# A nanobody against CutA, one mutant at a time

The starting design was a 117-residue nanobody aimed at CutA, a bacterial divalent-cation tolerance protein. Every structure and outcome here was computed by a predictive model, and none was measured at the bench.

Target: MDIAGKDKLKLIMTTCPQDKAEGITNLLLEEKLVACVNRIGPVKSKYFWKGEIRTDDECILFLKTTDEFVCRTLKKLEEIHPYEVSEIVLLKVEDVNSSYLKWVTEAVREE

Starting nanobody: QVQLQESGGGLVQAGGSLRLSCKASGIPLEASYNTWYRQAPGKERELVALINASGFTETVDSVKGRFTISRDNVQNTVYLEMNNLKPEDTAVYYCNARDADTRENYWGQGTQVTVSS

Folding the sequences together gives this model.
Amino acid sequence: MDIAGKDKLKLIMTTCPQDKAEGITNLLLEEKLVACVNRIGPVKSKYFWKGEIRTDDECILFLKTTDEFVCRTLKKLEEIHPYEVSEIVLLKVEDVNSSYLKWVTEAVREE
Amino acid sequence: QVQLQESGGGLVQAGGSLRLSCKASGIPLEASYNTWYRQAPGKERELVALINASGFTETVDSVKGRFTISRDNVQNTVYLEMNNLKPEDTAVYYCNARDADTRENYWGQGTQVTVSS
Repeated sequence: MDIAGKDKLKLIMTTCPQDKAEGITNLLLEEKLVACVNRIGPVKSKYFWKGEIRTDDECILFLKTTDEFVCRTLKKLEEIHPYEVSEIVLLKVEDVNSSYLKWVTEAVREE
Repeated sequence: QVQLQESGGGLVQAGGSLRLSCKASGIPLEASYNTWYRQAPGKERELVALINASGFTETVDSVKGRFTISRDNVQNTVYLEMNNLKPEDTAVYYCNARDADTRENYWGQGTQVTVSS
């Protein structure tokens, strides 16, 4: 099905500071680039940065959009993201129930 | 030590304009992520505008076309130009800077903006 194939669900994961999560979420929703954002947090992130181990308190955001909008969403997210090196990961969705895919597709629109 | 000092708030009539300034010391704003937030009485602090380290800017829908964020790297100052002000813009406005390298987060003290009808 051409429409269903073009409107396949895309899932994007990013990490961000807790105090920026709401702003990022709202900017993406306002532009109708994503249908839904789930916020998970607080989380402890531990990683190497310029030769040192760092620990941060962060949130994880899961963004739901479609094939049609995913590239624009990734670009916008990178522009508004507060980190020098942001974690923005596109996840392949094996399958999704049809009613949810339809809802996501209708929630986003061409602009 | 890092300090953000906001100025430029005040009382203004609806339809008027203000320019808020946030002067930083102890951190080069060129290398930081800068945001303006506002908080109206009884409401949560909300994002208004951002400028990233590369100079990309964005504003929220409620102020789009009326507010503009900019940064002067020589004076180490970020600005919020506010035009066509409305009573619903009444709030304390806060400057925020996040160092892109260290990820340290800094807030200013806030400046009151009051828009009368």

Residues are numbered sequentially along each chain, without an antibody numbering scheme.

The nanobody's CDR1 set Tyr33 among the target's Lys20, Ile80, His81 and Pro82. CDR2 lay along the target helix bearing Lys76, Glu79 and Ile80, while framework residues met the helix running from Asp19 to Glu30. CDR3 stretched from the target's Asp19 and Lys20 to the strands holding Tyr47 and Arg54. Each mutant was compared with its parent, the best design up to that point.

## The helical face and the CDR loops

In terms of predicted binding, F56Y/A100S made the binder superior to the starting design. Tyr56 still rested on the target's Glu79, and its added hydroxyl hydrogen-bonded to Lys76, whereas Ser100 made no lasting contact. The new bond is a plausible cause, though the two mutations were not separated. This mutant became the parent.

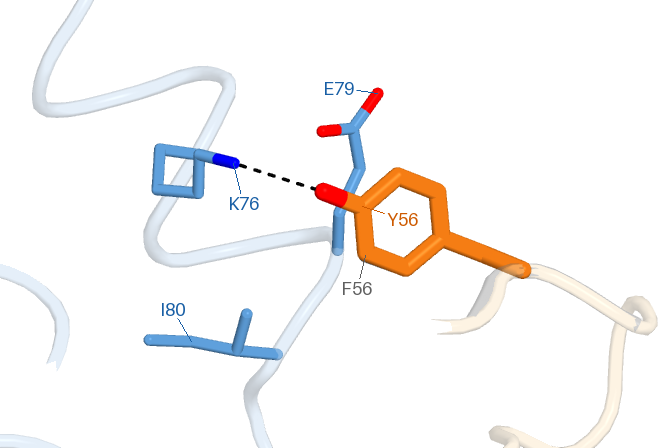
F56Y near the target's Lys76, Glu79 and Ile80, with the old side chain gray, the new one orange and target residues blue. The close-ups each come from a single predicted structure, whose polar contacts are dashed; the description keeps to bonds found in a majority of the models.

The predicted effect of Y33F/E58D was that binding got neither stronger nor weaker, so the parent stayed. Phe33 gave up a hydrogen bond to the backbone of the target's Ile80 but kept the ring's packing. The shorter Asp58 held its salt bridge to the target's Lys76 while withdrawing from Leu27 and Ile80.

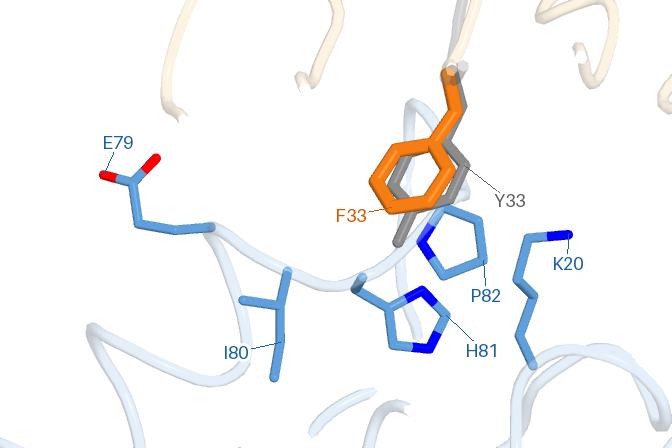
Y33F among the target's Lys20, Ile80, His81 and Pro82.

The R98Q mutant showed improved predicted binding and became the parent. Arg98 had paired with the target's Asp19, but at the price of sitting near the positive Lys20. Neutral Gln98 hydrogen-bonded to that lysine and stayed against Pro17, which suggests that relieving repulsion outweighed losing a salt bridge. The binder's Ser100 also gained a backbone bond to the target's Glu84.

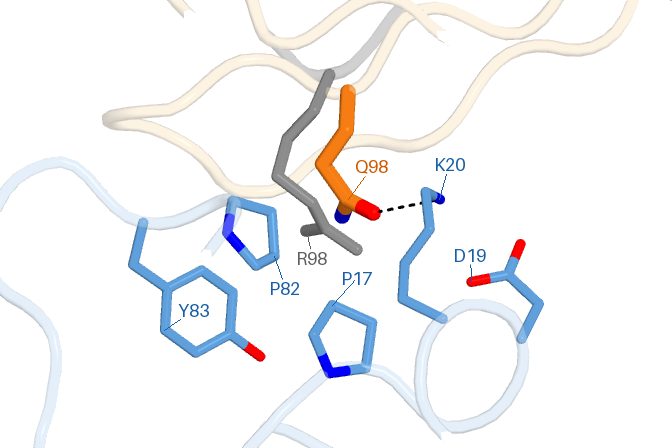
R98Q beside the target's Pro17, Asp19 and Lys20.

Once N96A/T102N was introduced, the model pointed to a weaker binder. Ala96 could not supply Asn96's hydrogen bond to the target's Lys20, and neighboring Gln98 let go of that lysine too. Asn102 preserved the backbone bond to the target's Arg54, making position 96 the likelier source of the loss.

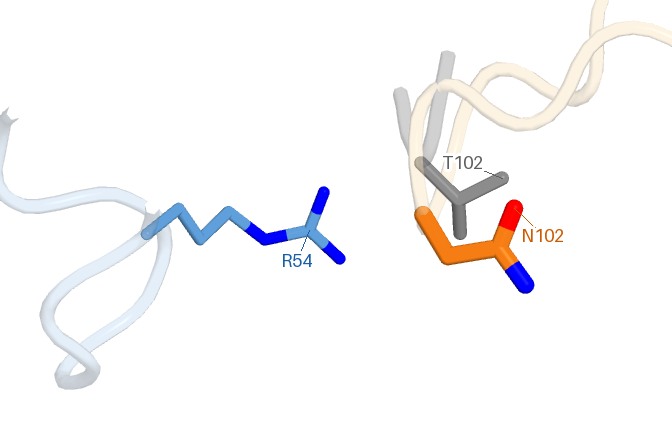
T102N next to the target's Arg54.

Put simply, Y33S/Y56F/N105Q was expected to make the binder stick less tightly. Little Ser33 reached only Pro82 of the four target residues the tyrosine had touched. Phe56 lost the bond to the target's Lys76, and Gln105 held Asp19 but no longer Lys20. All three losses could have contributed.

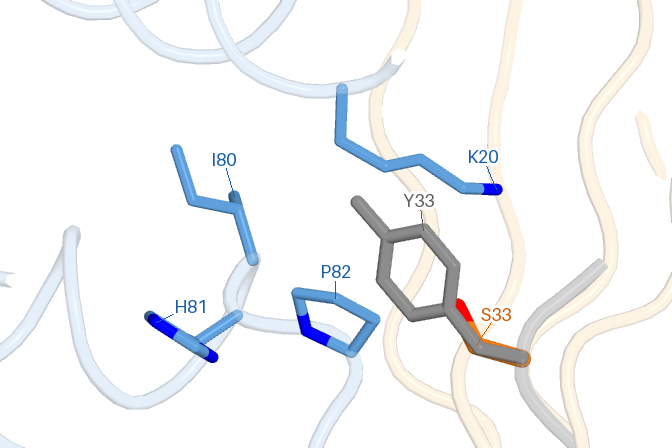
Y33S with the target's Lys20, Ile80, His81 and Pro82.

In the predictions, Y33L/L50F/N52T appeared to compromise binding severely, and no reliable docking emerged. The parent's Tyr33 and Leu50 both leaned on the target's Ile80, while Asn52 bonded to the backbone of Glu79. Reshaping all three may have spoiled the fit around that helix end.

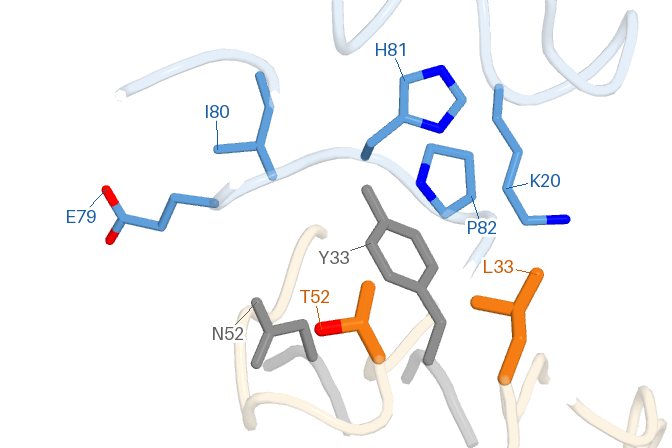
Y33L and N52T near the target's Glu79, Ile80, His81 and Pro82.

## The strands and the end of the helix

As modelled, E58A/R103I left the binder inferior to its parent. Ala58 abandoned the salt bridge to the target's Lys76. Arg103 had bonded to the target's Tyr47, lain against Tyr83 and paired with the target's Asp56 and Glu58; isoleucine merely rested on Asp56. Both mutations removed a charge that had complemented the surface.

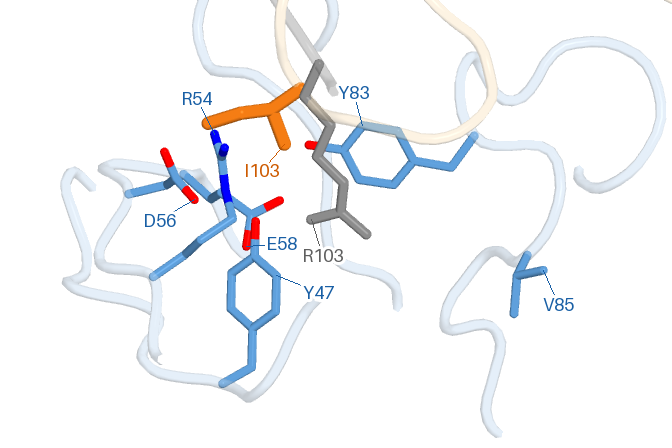
R103I facing the target's Tyr47, Asp56, Glu58 and Tyr83.

The expected effect of T102S was no real change in binding, and it was not kept. Either residue bonded to the target's Arg54 through its backbone, so threonine's extra methyl group seemed to matter little.

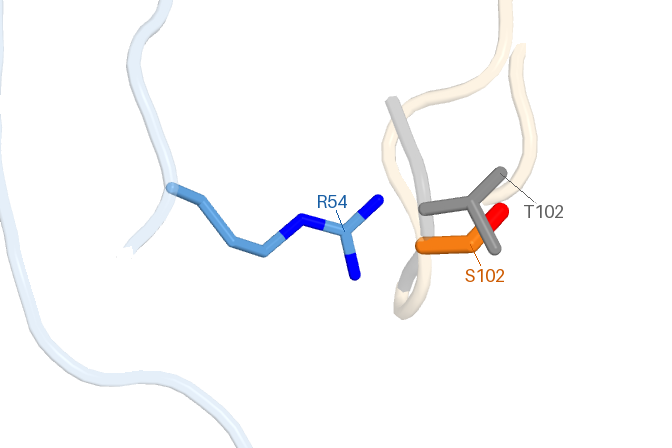
T102S beside the target's Arg54.

The N52I/R103N mutant showed sharply reduced predicted binding, with no trustworthy placement on the target. Isoleucine lacks the amide with which Asn52 could bond to the target's Glu79 backbone, and asparagine has neither the reach nor the charge of Arg103. Either loss might have been responsible.

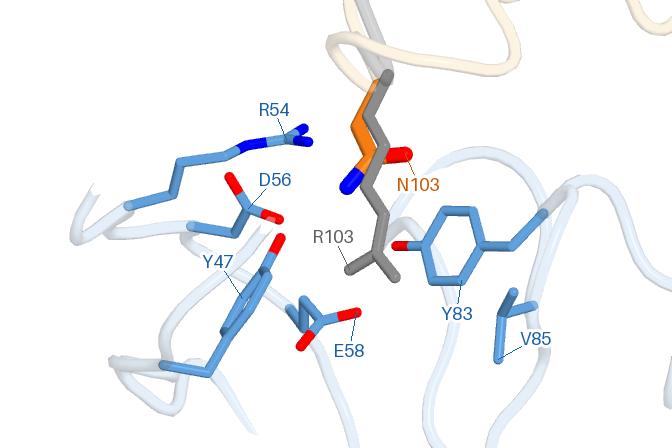
R103N laid onto the parent's pose, near the target's Tyr47, Asp56 and Glu58.

With N52M/Y56S, the nanobody became a far weaker binder in the model, which could not settle on a complex. Both original residues had held the target's Glu79, and Tyr56 had also reached Lys76. Removing the amide and the ring together probably loosened CDR2 from this helix.

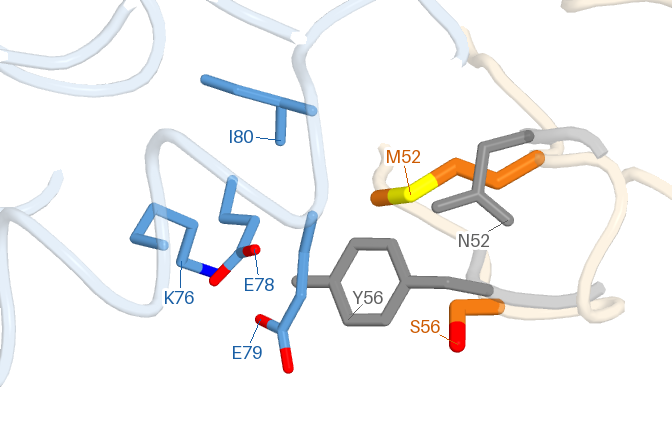
Y56S and N52M laid onto the parent's pose, by the target's Lys76, Glu79 and Ile80.

## CDR1 and its neighbors

S32A was expected to leave the binder sticking just as before, and the parent was retained. Neither serine nor alanine at this CDR1 position engaged the target consistently.

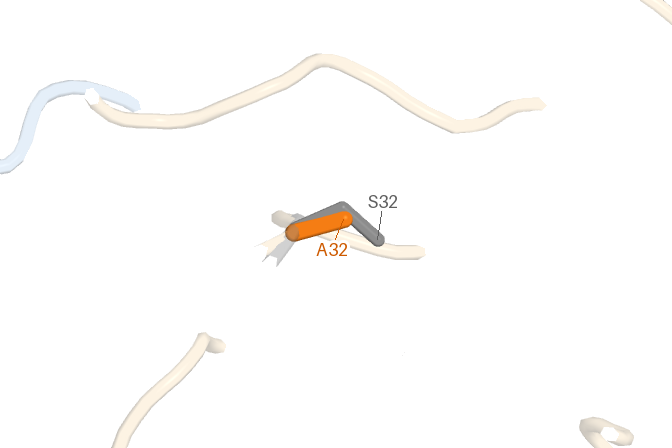
S32A, with no target residue close enough to be drawn.

Y33D appeared to damage predicted binding badly, leaving no dependable pose. This single mutation isolated position 33: a broad ring lying against the target's Ile80, His81 and Pro82 became a short, charged group. Lost packing and the cost of shielding a carboxylate from water are both reasonable explanations.

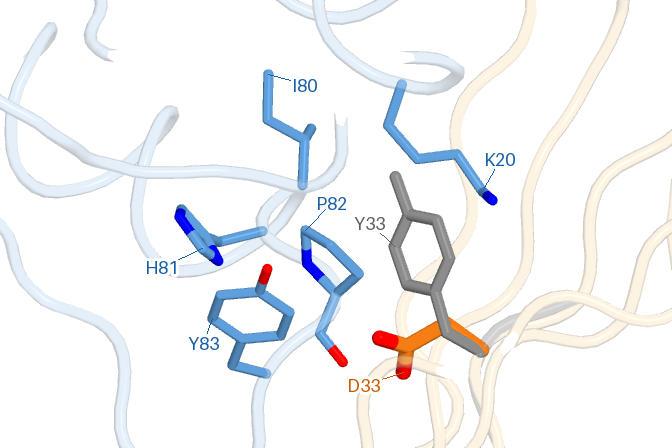
Y33D laid onto the parent's pose, among the target's Lys20, Ile80, His81 and Pro82.

Y33F/N52S/R103Y was predicted to make the binder far inferior to the parent, and its position on the target was uncertain. Phe33 had been tolerated earlier, so suspicion fell more on shortening Asn52, which bonded to the target's Glu79, and on removing Arg103's charge from the acidic strand.

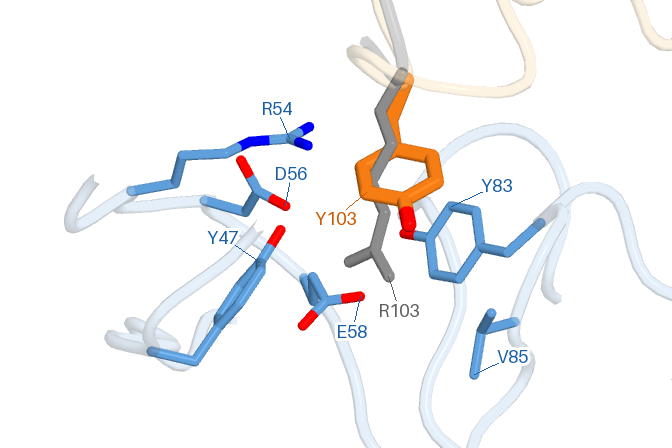
R103Y laid onto the parent's pose, near the target's Tyr47, Asp56, Glu58 and Tyr83.

The predicted effect of Y33I/N52H/T102W was much weaker binding, again without a credible complex. Isoleucine removed the flat ring at 33, histidine altered the link to the target's Glu79, and tryptophan added bulk near Arg54. Their separate costs could not be untangled.

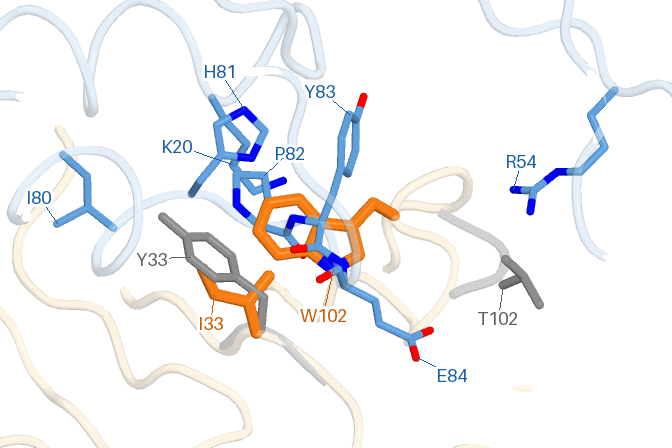
Y33I and T102W laid onto the parent's pose, with the target's Arg54, Ile80 and Pro82.

## The polar contacts of CDR3 and CDR2

The N96E/S100A mutant showed greatly reduced binding in the model. Glu96 formed a salt bridge with the target's Lys20 but brought its negative charge close to Asp19. Ala100 lost the hydrogen bond that the parent's serine made to the backbone of the target's Pro82. Together with R98Q, this hinted that the adjacent Asp19 and Lys20 prefer uncharged partners.

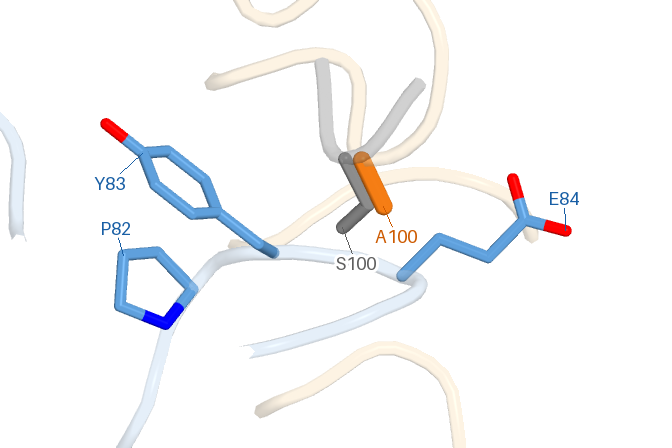
S100A beside the target's Pro82, Tyr83 and Glu84.

Once Y56F/T59E/T102H was introduced, the nanobody was predicted to be a weaker binder. Phe56 again forfeited the bond to the target's Lys76. Glu59 found no partner where threonine had grazed the target's Leu27, and His102 kept the backbone bond to Arg54. The missing hydroxyl was the most visible suspect, although Gln98 also slipped off the target's Pro17.

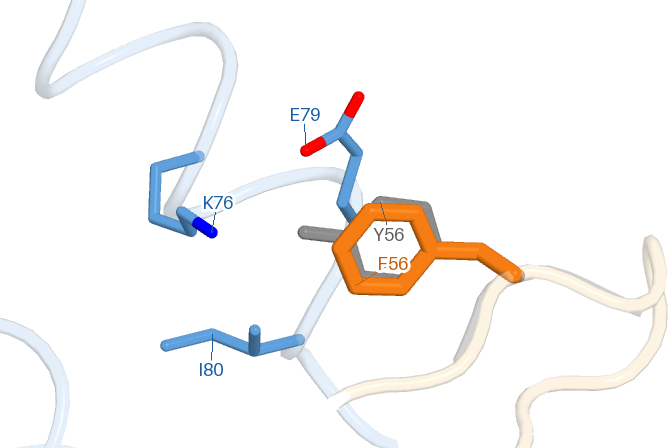
Y56F near the target's Lys76, Glu79 and Ile80.

E58D/T102S/E104D was expected to make the binder stick more tightly, and it became the parent. Asp104 formed a salt bridge with the target's Arg54, where the longer glutamate had made no stable contact. Asp58 kept its pairing with the target's Lys76, and Ser102 its backbone bond. Those two had appeared in neutral mutants, which pointed toward Asp104, though it was never tried alone.

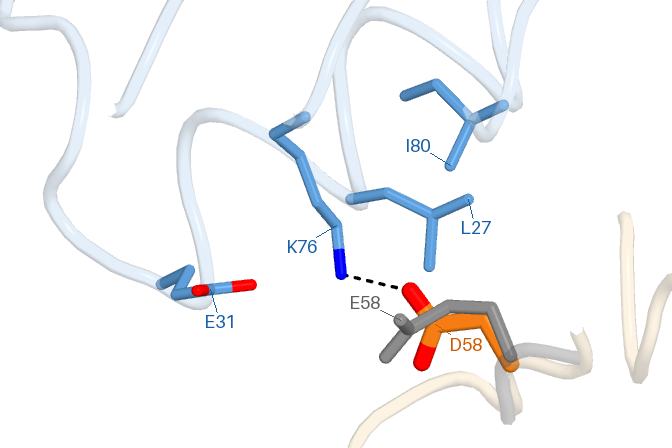
E58D among the target's Leu27, Glu31, Lys76 and Ile80.

N52H/Y56R appeared to compromise binding in the prediction. His52 bonded to the backbone of the target's His81 instead of Glu79. Arg56 still lay against Glu79 but lost the bond to Lys76, perhaps because a positive side chain is a poor partner for lysine.

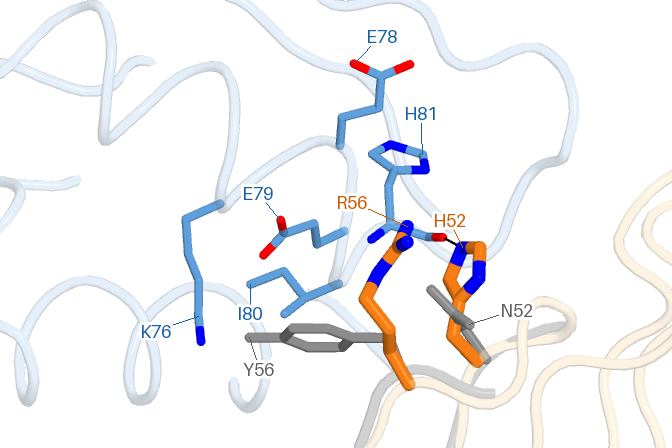
Y56R and N52H near the target's Lys76, Glu79 and His81.

In terms of computed binding, Y56P/N105T made the binder inferior to the parent. Pro56 touched the target's Glu79 but offered nothing to Lys76. Thr105 only brushed the target's Asp19 and Lys20, both of which asparagine had hydrogen-bonded, and the binder's Trp107 lost its bond to Asp19. New bonds from Asn52 and Asp101 evidently did not compensate.

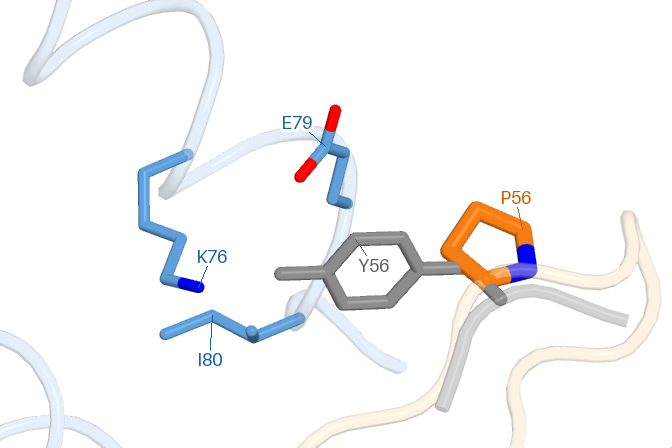
Y56P beside the target's Lys76, Glu79 and Ile80.

## What CutA asks of a binder

The best design carried F56Y/E58D/R98Q/A100S/T102S/E104D. It had a confidently modelled interface and was predicted to bind far better than the starting nanobody.

Final sequence: QVQLQESGGGLVQAGGSLRLSCKASGIPLEASYNTWYRQAPGKERELVALINASGYTDTVDSVKGRFTISRDNVQNTVYLEMNNLKPEDTAVYYCNAQDSDSRDNYWGQGTQVTVSS

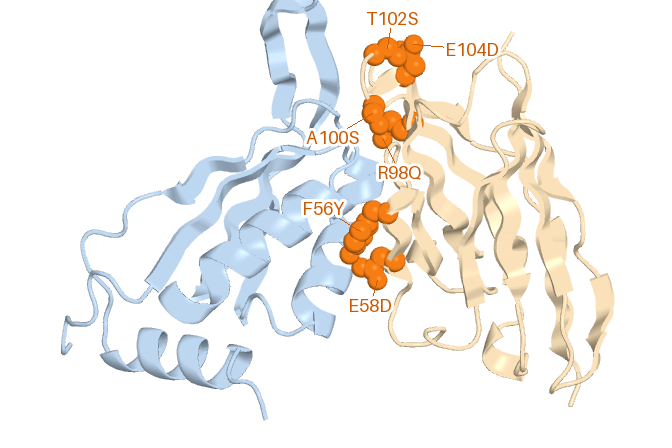
The final complex, with the target pale blue, the binder pale orange and side chains that differ from the start as orange spheres.

The predictions favored an aromatic ring at binder position 33, against the target's Ile80, His81 and Pro82. Along the adjoining helix, they favored Tyr56 and an acid at 58, both engaging the target's Lys76. Asn52 also looked worth keeping, although it was only ever changed alongside other residues.

At the target's Asp19 and Lys20, the preferred partners were neutral amides: Asn96, Gln98 and Asn105. Charge seemed better placed on the strands, with the binder's Arg103 facing the target's acidic patch and Asp104 facing Arg54. Ser100 offered a hydroxyl to the target's backbone, while positions 32 and 102 tolerated small swaps.

The predictions argued against small or charged residues at 33, removing the tyrosine at 56 or the arginine at 103, and placing a charge at 96 or 98, where attracting one target residue meant repelling its neighbor.